Student: The target is exodeoxyribonuclease X from Morganellaceae: MAIHHITDEMVELSPLIEEVIDAYKGADYLVAHNAEFDKRMMPETNAPFICTLKLARRLWPELESHSNQYLRYALKLDVHVPDGLHAHRALYDCIVTASLFKRIKDDSGWSDTEMLEITNQPSLLSKLRFGKYKGMTFAEVKKENAGYLTWLLGQPDLDPDVEFSINYWLER

The starting minibinder has 74 residues: NDEEFARRVKEQVDILLRVLEENGLGNYMVGVPELAKEVFYVDMLEAGTLSFTPEEYDRMSPEEFFRAYKEAKQ

The two are predicted to dock like this:
Amino acid sequence: MAIHHITDEMVELSPLIEEVIDAYKGADYLVAHNAEFDKRMMPETNAPFICTLKLARRLWPELESHSNQYLRYALKLDVHVPDGLHAHRALYDCIVTASLFKRIKDDSGWSDTEMLEITNQPSLLSKLRFGKYKGMTFAEVKKENAGYLTWLLGQPDLDPDVEFSINYWLER
Amino acid sequence: NDEEFARRVKEQVDILLRVLEENGLGNYMVGVPELAKEVFYVDMLEAGTLSFTPEEYDRMSPEEFFRAYKEAKQ
């Protein structure tokens, strides 16, 4: 009978940590639901980021939320976690983001270049979060008082996301 | 233990890479800050460069952790 365990350490061999780190550093693209945060905080990566939050906001601006968990249920994403996996929140969230990313690619037909362009633009907002019309969508404000939106464009230090969103919604 | 934790983290990345490949996403890596935090913590563990306790690590946000990681790698 062969001895299956010479030592516990020998039987429990795992990949070198450098190989795992290289998965993050060696990809052509990094995909994150909050790419601005990950981009600033993660060390030693040169791969461009694709932001599923920004992509989802552009593809489905009408949805009430664009969080990973909301999108999983609203879009009925097919999230498959292999049997026997201990439920680790971080891995589960990565699988949700991967499933979301596949759905975005399938539904939009966007190329990697197009997704990078959207990621590098400001976020598309659907609602004003300040001022006279706080809580109303840009589309509703356009209908009610489009002049207010054009007046906002003239204000100093306007949030780039707000500026981008006003221009986006005024064209529609 | 540390060896068991490191092995589990590496298994999680292997699972993620398999999921990516099966979905035609093999040229991408998907990074949720919490998983990346675990991966880079294992890097510090195996390098012997930790400057905080496991309890401190557990309370750190990914942002706090990556700031500490960057300082340790100087």
């Amino acid at each position: 009978m062969a001895i299956h365990h010479i030592t516990d350490e020998m039987v429990e061999l795992s990949p070198l940590i450098e190989e795992v780190i290289d998965a993050y550093k060696g990809a052509d693209y990094l995909v994150a639901h909050n790419a601005e945060f990950d981009k600033r905080m993660m060390p030693e990566t040169n791969a461009p980021f694709i932001c599923t939050l920004k992509l989802a906001r552009r593809l489905w601006p009408e949805l009430e939320s664009h969080s990973n968990q909301y999108l999983r249920y609203a879009l009925k994403l097919d999230v498959h976690v292999p049997d026997g996996l201990h439920a680790h929140r971080a891995l589960y969230d990565c699988i949700v983001t991967a499933s979301l990313f596949k759905r975005i690619k399938d539904d939009s037909g966007w190329s990697d270049t197009e997704m990078l362009e959207i990621t590098n633009q400001p976020s598309l907002l659907s609602k004003l979060r300040f001022g006279k019309y706080k809580g109303m969508t840009f589309a509703e404000v356009k209908k009610e008082n489009a002049g207010y939106l054009t007046w906002l464009l003239g204000q100093p230090d306007l949030d780039p996301d707000v500026e981008f969103s006003i221009n986006y919604w005024l064209e529609r | 233990n540390d060896e068991e934790f490191a092995r589990r983290v590496k298994e999680q990345v292997d699972i993620l890479l398999r999921v990516l490949e099966e979905n035609g996403l093999g040229n991408y890596m998907v990074g949720v800050p919490e998983l990346a935090k675990e991966v880079f913590y294992v890097d510090m563990l195996e390098a012997g460069t930790l400057s905080f306790t496991p309890e401190e690590y557990d309370r750190m946000s990914p942002e706090e952790f990556f700031r500490a990681y960057k300082e340790a790698k100087q």

Where does it sit?

Tutor: Its strand pairs with the target's strand at Tyr29 and Val31. Its first helix lies against target Leu91, Cys94 and Ile95, while its second and fourth cover target Met42 and Pro43. All structures and outcomes here are computed, not measured.

Student: What does Tyr28Asp + Tyr69His do?

Tutor: Binder Tyr28, on the strand, contacts target Tyr29, Val31, Ile50 and Phe101 and hydrogen-bonds to Lys105 and Asp112. Binder Tyr69, in helix four, touches target Pro43. Predicted binding is far weaker, in a different pose. Asp28 loses most of those contacts and His69 has no steady partner, so lost aromatic packing is a likely cause.

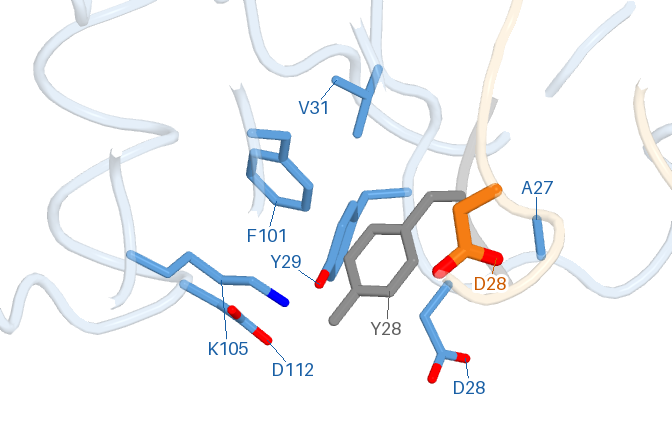
Tyr28Asp near target Tyr29, Phe101 and Lys105, with the old side chain gray, the new orange and the target blue. Throughout, dashed lines are the polar contacts of just the one model drawn; the text goes by what most predictions agree on, which may be fewer bonds.

Student: And Val32Pro + Leu35Met?

Tutor: Binder Val32, in a loop, touches target Asp93 and Cys94; Leu35, in helix two, also meets that cysteine. The modelled interaction is about the same. Proline keeps valine's partners, and methionine adds target Ala90 and Leu91 without evident benefit. The starting design remains the parent, meaning the best so far.

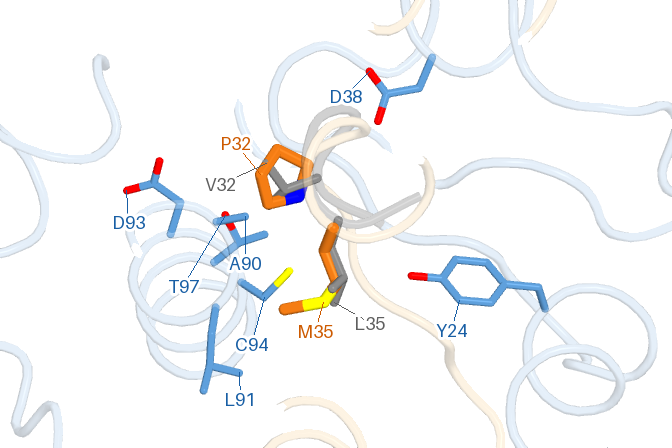
Val32Pro + Leu35Met beside target Ala90, Leu91, Asp93 and Cys94.

Student: What about Leu16Met + Glu34Asp?

Tutor: Leu16, in binder helix one, rests on target Cys94; Glu34, in helix two, grazes target Ala90. Predicted binding is weaker. Met16 adds target Leu91, but Asp34 sits near target Asp93, so repulsion may contribute.

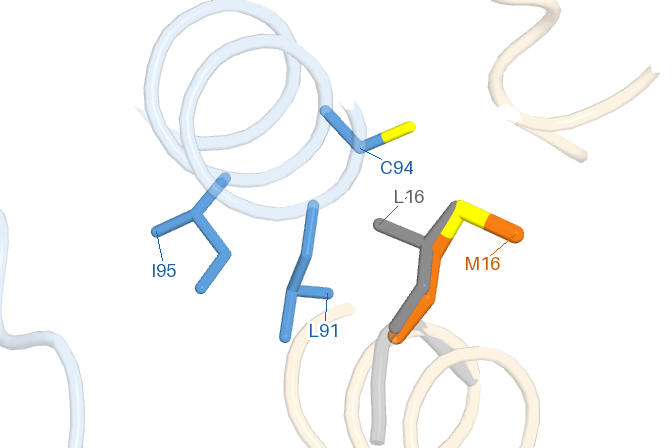
Leu16Met beside target Leu91, Cys94 and Ile95.

Student: How does Leu16Glu + Leu25Tyr fare?

Tutor: Besides Leu16, this replaces a binder loop leucine lying against target Phe101 and Lys105. The modelled interaction gets much weaker. The pose shifts, Glu16 only brushes target Leu91, and Tyr25 finds no lasting contact. Both leucines probably supply useful nonpolar packing.

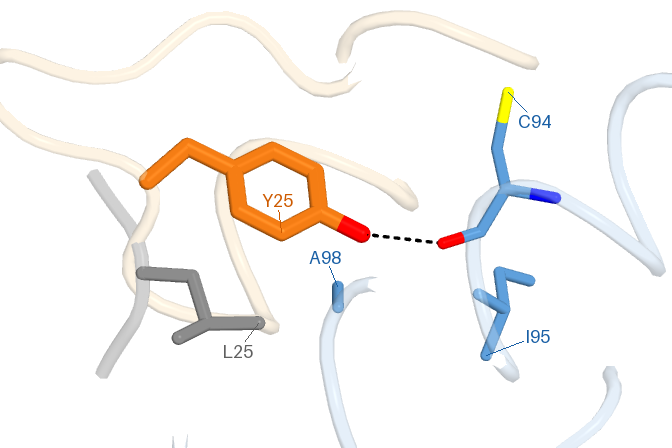
Leu25Tyr, with the old binder overlaid on the new pose, and target Cys94, Ile95 and Ala98.

Student: And Tyr28Trp + Val42Pro?

Tutor: Binder Tyr28 both packs and hydrogen-bonds; Val42, in helix two, touches target Ile17. The pair is expected to reduce affinity. Tryptophan keeps most of the packing but loses the bonds to target Lys105 and Asp112. Proline retains its contact but may strain the helix.

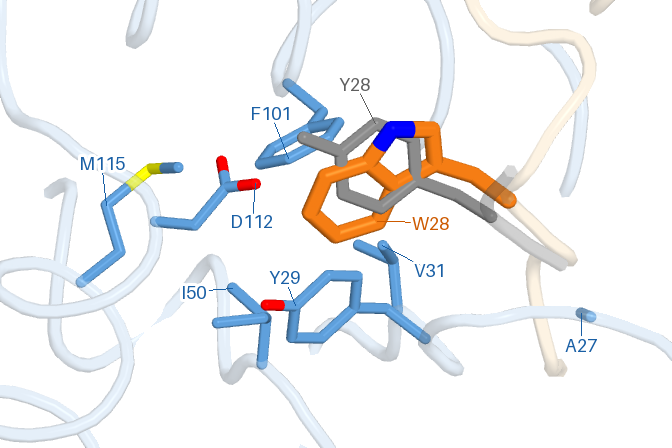
Tyr28Trp among target Tyr29, Ile50, Phe101 and Asp112.

Student: What happens with Phe5Val + Leu17Lys?

Tutor: Both sit in binder helix one, where Phe5 has no steady target contact and Leu17 meets target Ala23. Predicted binding is stronger, and this candidate becomes the parent. Val5 remains unengaged and Lys17 hardly reaches that alanine. Binder Met29 now touches it, and binder Pro62 meets target Met41, but the contacts don't clearly explain the gain.

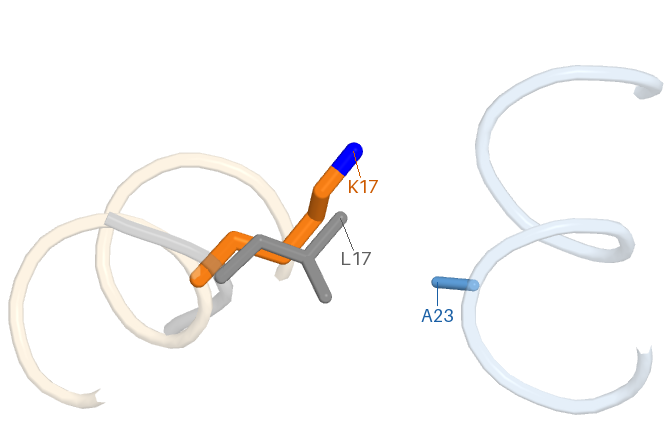
Leu17Lys beside target Ala23.

Student: And Pro33Gly + Ser61Thr?

Tutor: Pro33, in binder helix two, contacts target Phe37, Asp38 and Met41; binder Ser61, in a loop, has no stable partner. The modelled interaction gets stronger, so both changes carry forward. The pose shifts and the Gly33 backbone hydrogen-bonds to target Asp38, while Thr61 stays unengaged. Removing proline frees a backbone NH, which may allow that bond.

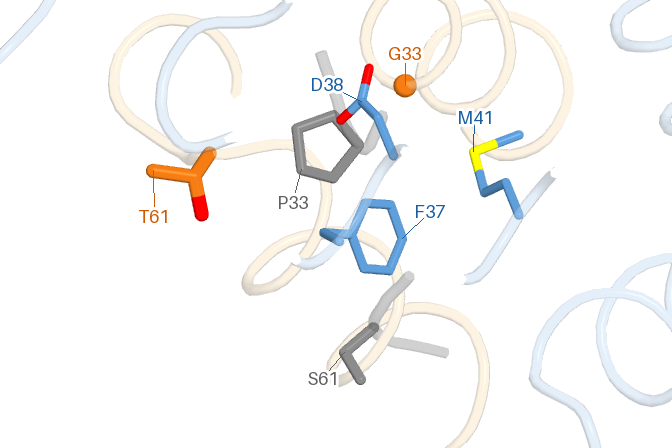
Pro33Gly + Ser61Thr with target Phe37, Asp38 and Met41.

Student: What about Asp2Met + Gly31Val?

Tutor: Asp2, in binder helix one, skims target Leu16. Gly31, on the binder strand, bonds through its backbone to target Tyr24 and Val31. This is expected to enhance affinity and becomes the parent. In a shifted pose, Met2 reaches target Met10. The new valine keeps the strand pairing and nestles against target Tyr24, Leu30, Asp38 and Met42, plausibly filling space glycine leaves empty. Either change could contribute.

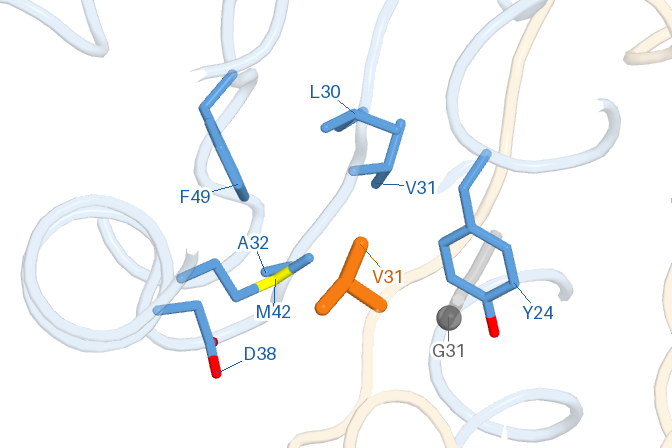
Gly31Val among target Tyr24, Leu30, Asp38 and Met42.

Student: How does Val31Ala + Lys70Glu do?

Tutor: Binder Val31 occupies that pocket. Lys70, in binder helix four, touches target Pro43 and hydrogen-bonds to the backbone of Arg40 and Met41. Predicted binding is far weaker. Alanine keeps only the strand pairing, and glutamate cannot donate lysine's bonds. Both losses probably matter.

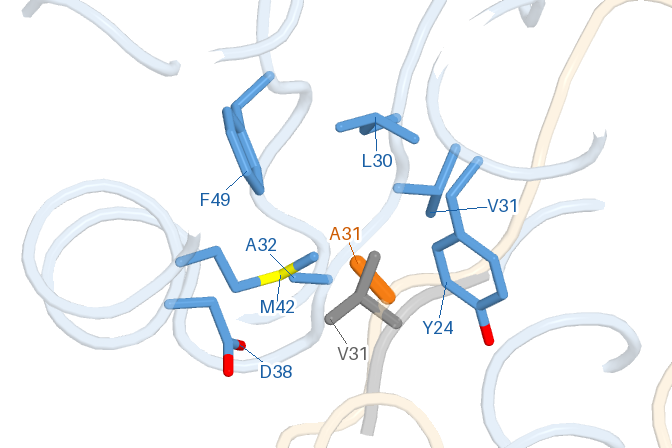
Val31Ala near target Tyr24, Leu30 and Met42.

Student: And Leu16Met + Met29Phe?

Tutor: Binder Leu16 touches target Cys94, while Met29 pairs with the target strand and contacts target Ala23 and Tyr24. The modelled interaction gets weaker. Phe29 keeps those partners and Met16 adds target Leu91 and Ile95, so the contacts offer no explanation. Both Met16 candidates fall behind, hinting that leucine's shape fits better.

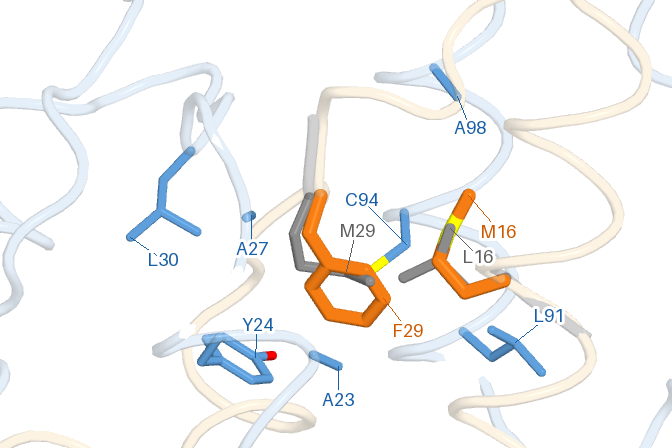
Leu16Met + Met29Phe with target Ala23, Tyr24, Leu91 and Cys94.

Student: What does Val31Asp + Val39Leu do?

Tutor: This replaces the binder's pocket valine and a helix-two valine touching target Val20, Ile21 and Tyr24. It is expected to reduce affinity sharply. Asp31 lies near target Asp38, and Leu39 keeps only target Val20. Charge repulsion and poorer packing are plausible causes.

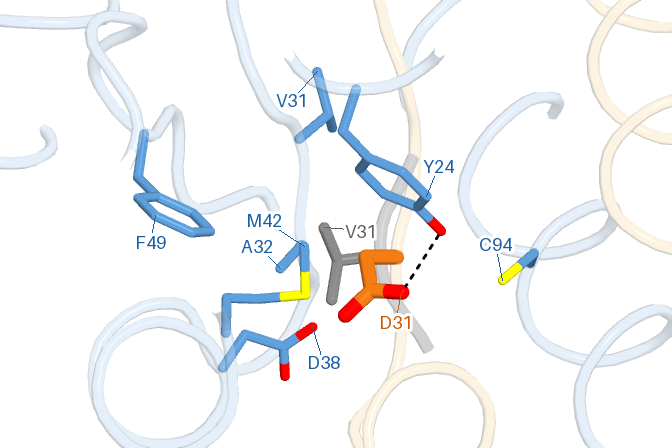
Val31Asp near target Tyr24, Asp38 and Met42.

Student: And Val30Ile + Tyr69Glu?

Tutor: Val30, on the binder strand, faces target Cys94, Thr97 and Ala98; binder Tyr69 rests on target Pro43. Predicted binding is weaker. Ile30 adds target Val31, but Glu69 disengages, and binder Pro62 and Glu63 lose target Met41. Loosening of helix four may be responsible.

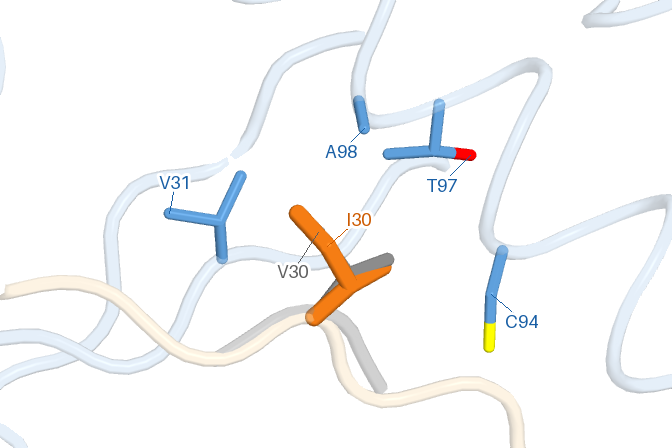
Val30Ile among target Val31, Cys94, Thr97 and Ala98.

Student: What about Met2Asn + Gln12Glu?

Tutor: In binder helix one, these touch target Met10 and Leu91, respectively. Predicted binding is essentially unchanged, and the parent stays. Asn2 only grazes target Leu13, while Glu12 hydrogen-bonds to target His88. Either Met2 matters little or the effects cancel.

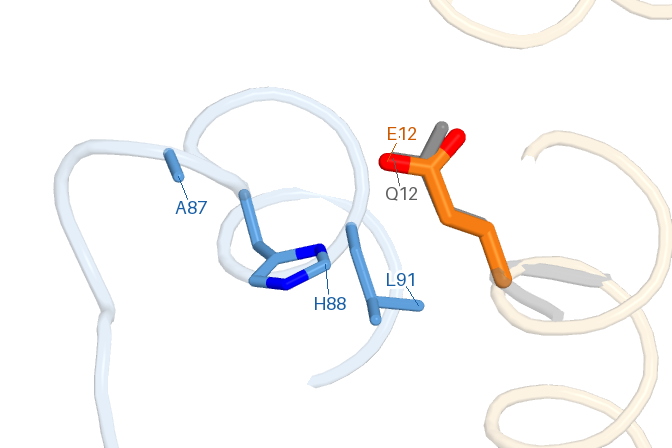
Gln12Glu beside target His88 and Leu91.

Student: How does Met2Asp + Val31Asn fare?

Tutor: Binder Met2 meets target Met10, and binder Val31 fills the pocket by target Tyr24. The modelled interaction gets far weaker. The pose shifts, Asp2 scarcely touches the target, and Asn31 turns to hydrogen-bond with target Thr97 and the His33 backbone. Those bonds apparently cannot replace the lost nonpolar packing.

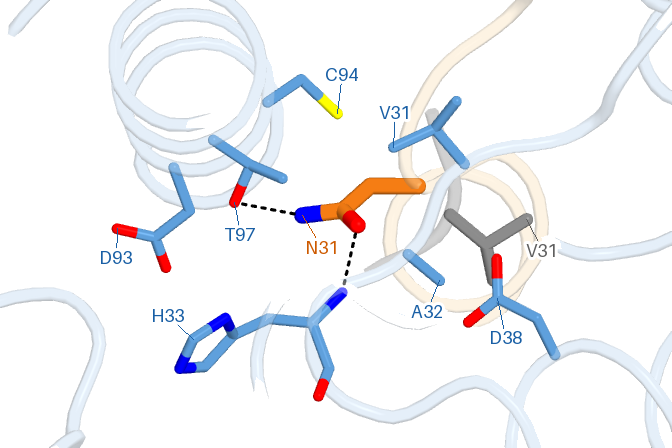
Val31Asn near target Ala32, His33, Cys94 and Thr97.

Student: And Tyr28Glu + Pro62Lys?

Tutor: Binder Tyr28 lays its ring against target Val31, Ile50 and Phe101; Pro62, in helix four, touches target Met41. Predicted binding is much weaker. Glu28 forms a salt bridge with target Lys105, and Lys62 another with target Asp38, but these seem a poor exchange for the ring's packing.

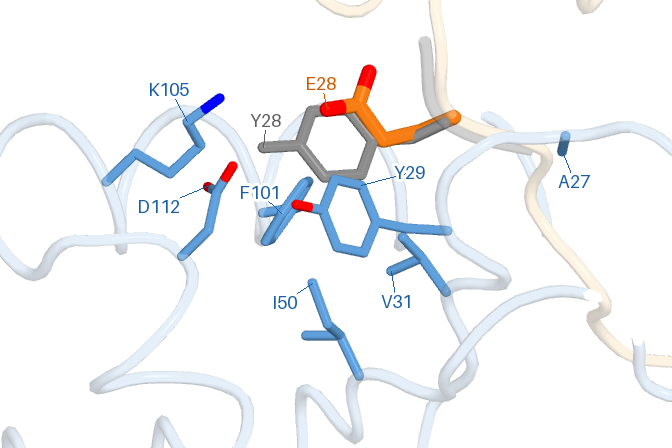
Tyr28Glu near target Tyr29, Phe101 and Lys105.

Student: What happens with Ala6Lys + Phe40Met?

Tutor: Ala6, in binder helix one, lightly brushes target Leu16 and Ile17; Phe40, in helix two, covers target Met42 and Pro43. The pair is expected to reduce affinity greatly. Lys6 settles against target Leu16, but Met40 loses target Met42, and binder Phe66 loses target Pro43. The phenylalanines may support each other over this patch.

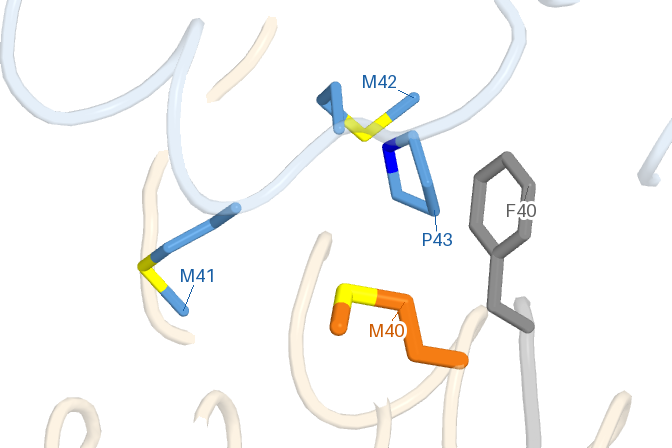
Phe40Met beside target Met41, Met42 and Pro43.

Student: Which design comes out best?

Tutor: The one carrying Asp2Met + Phe5Val + Leu17Lys + Gly31Val + Pro33Gly + Ser61Thr. Its predicted binding is far stronger than the starting design's, and its interface is modelled with confidence. Its sequence is: NMEEVARRVKEQVDILKRVLEENGLGNYMVVVGELAKEVFYVDMLEAGTLSFTPEEYDRMTPEEFFRAYKEAKQ

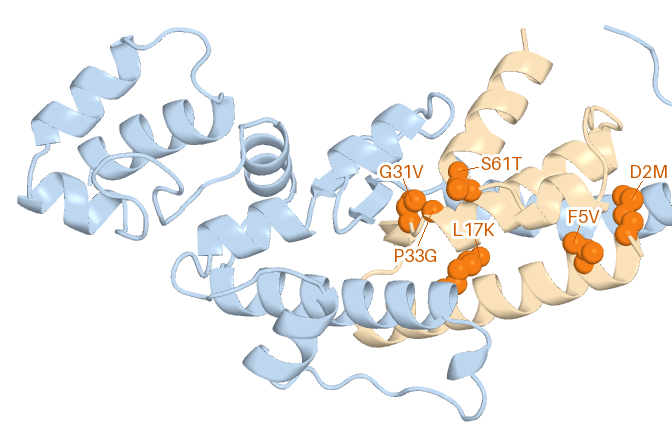
The final complex, with the target pale blue, the binder pale orange and changed side chains as orange spheres.

Student: So what does this target want from a binder?

Tutor: The changes come in pairs, so individual preferences are inferences. The predictions favor a paired binder strand with tyrosine at 28, offering both a ring and hydrogen bonds, and valine at 31, filling the pocket lined by target Tyr24, Leu30 and Met42. Glycine at binder position 33 appears to suit the adjoining backbone.

Around that core, they favor binder leucines at 16 and 25, valines at 30 and 39, aromatic rings at 40, 66 and 69 over target Pro43, and lysine at 70 bonding to the target backbone. They argue against shrinking these anchors, making the nonpolar ones polar, or placing acids beside target Asp38 and Asp93. A new hydrogen bond or salt bridge seems unlikely to repay lost packing in this core.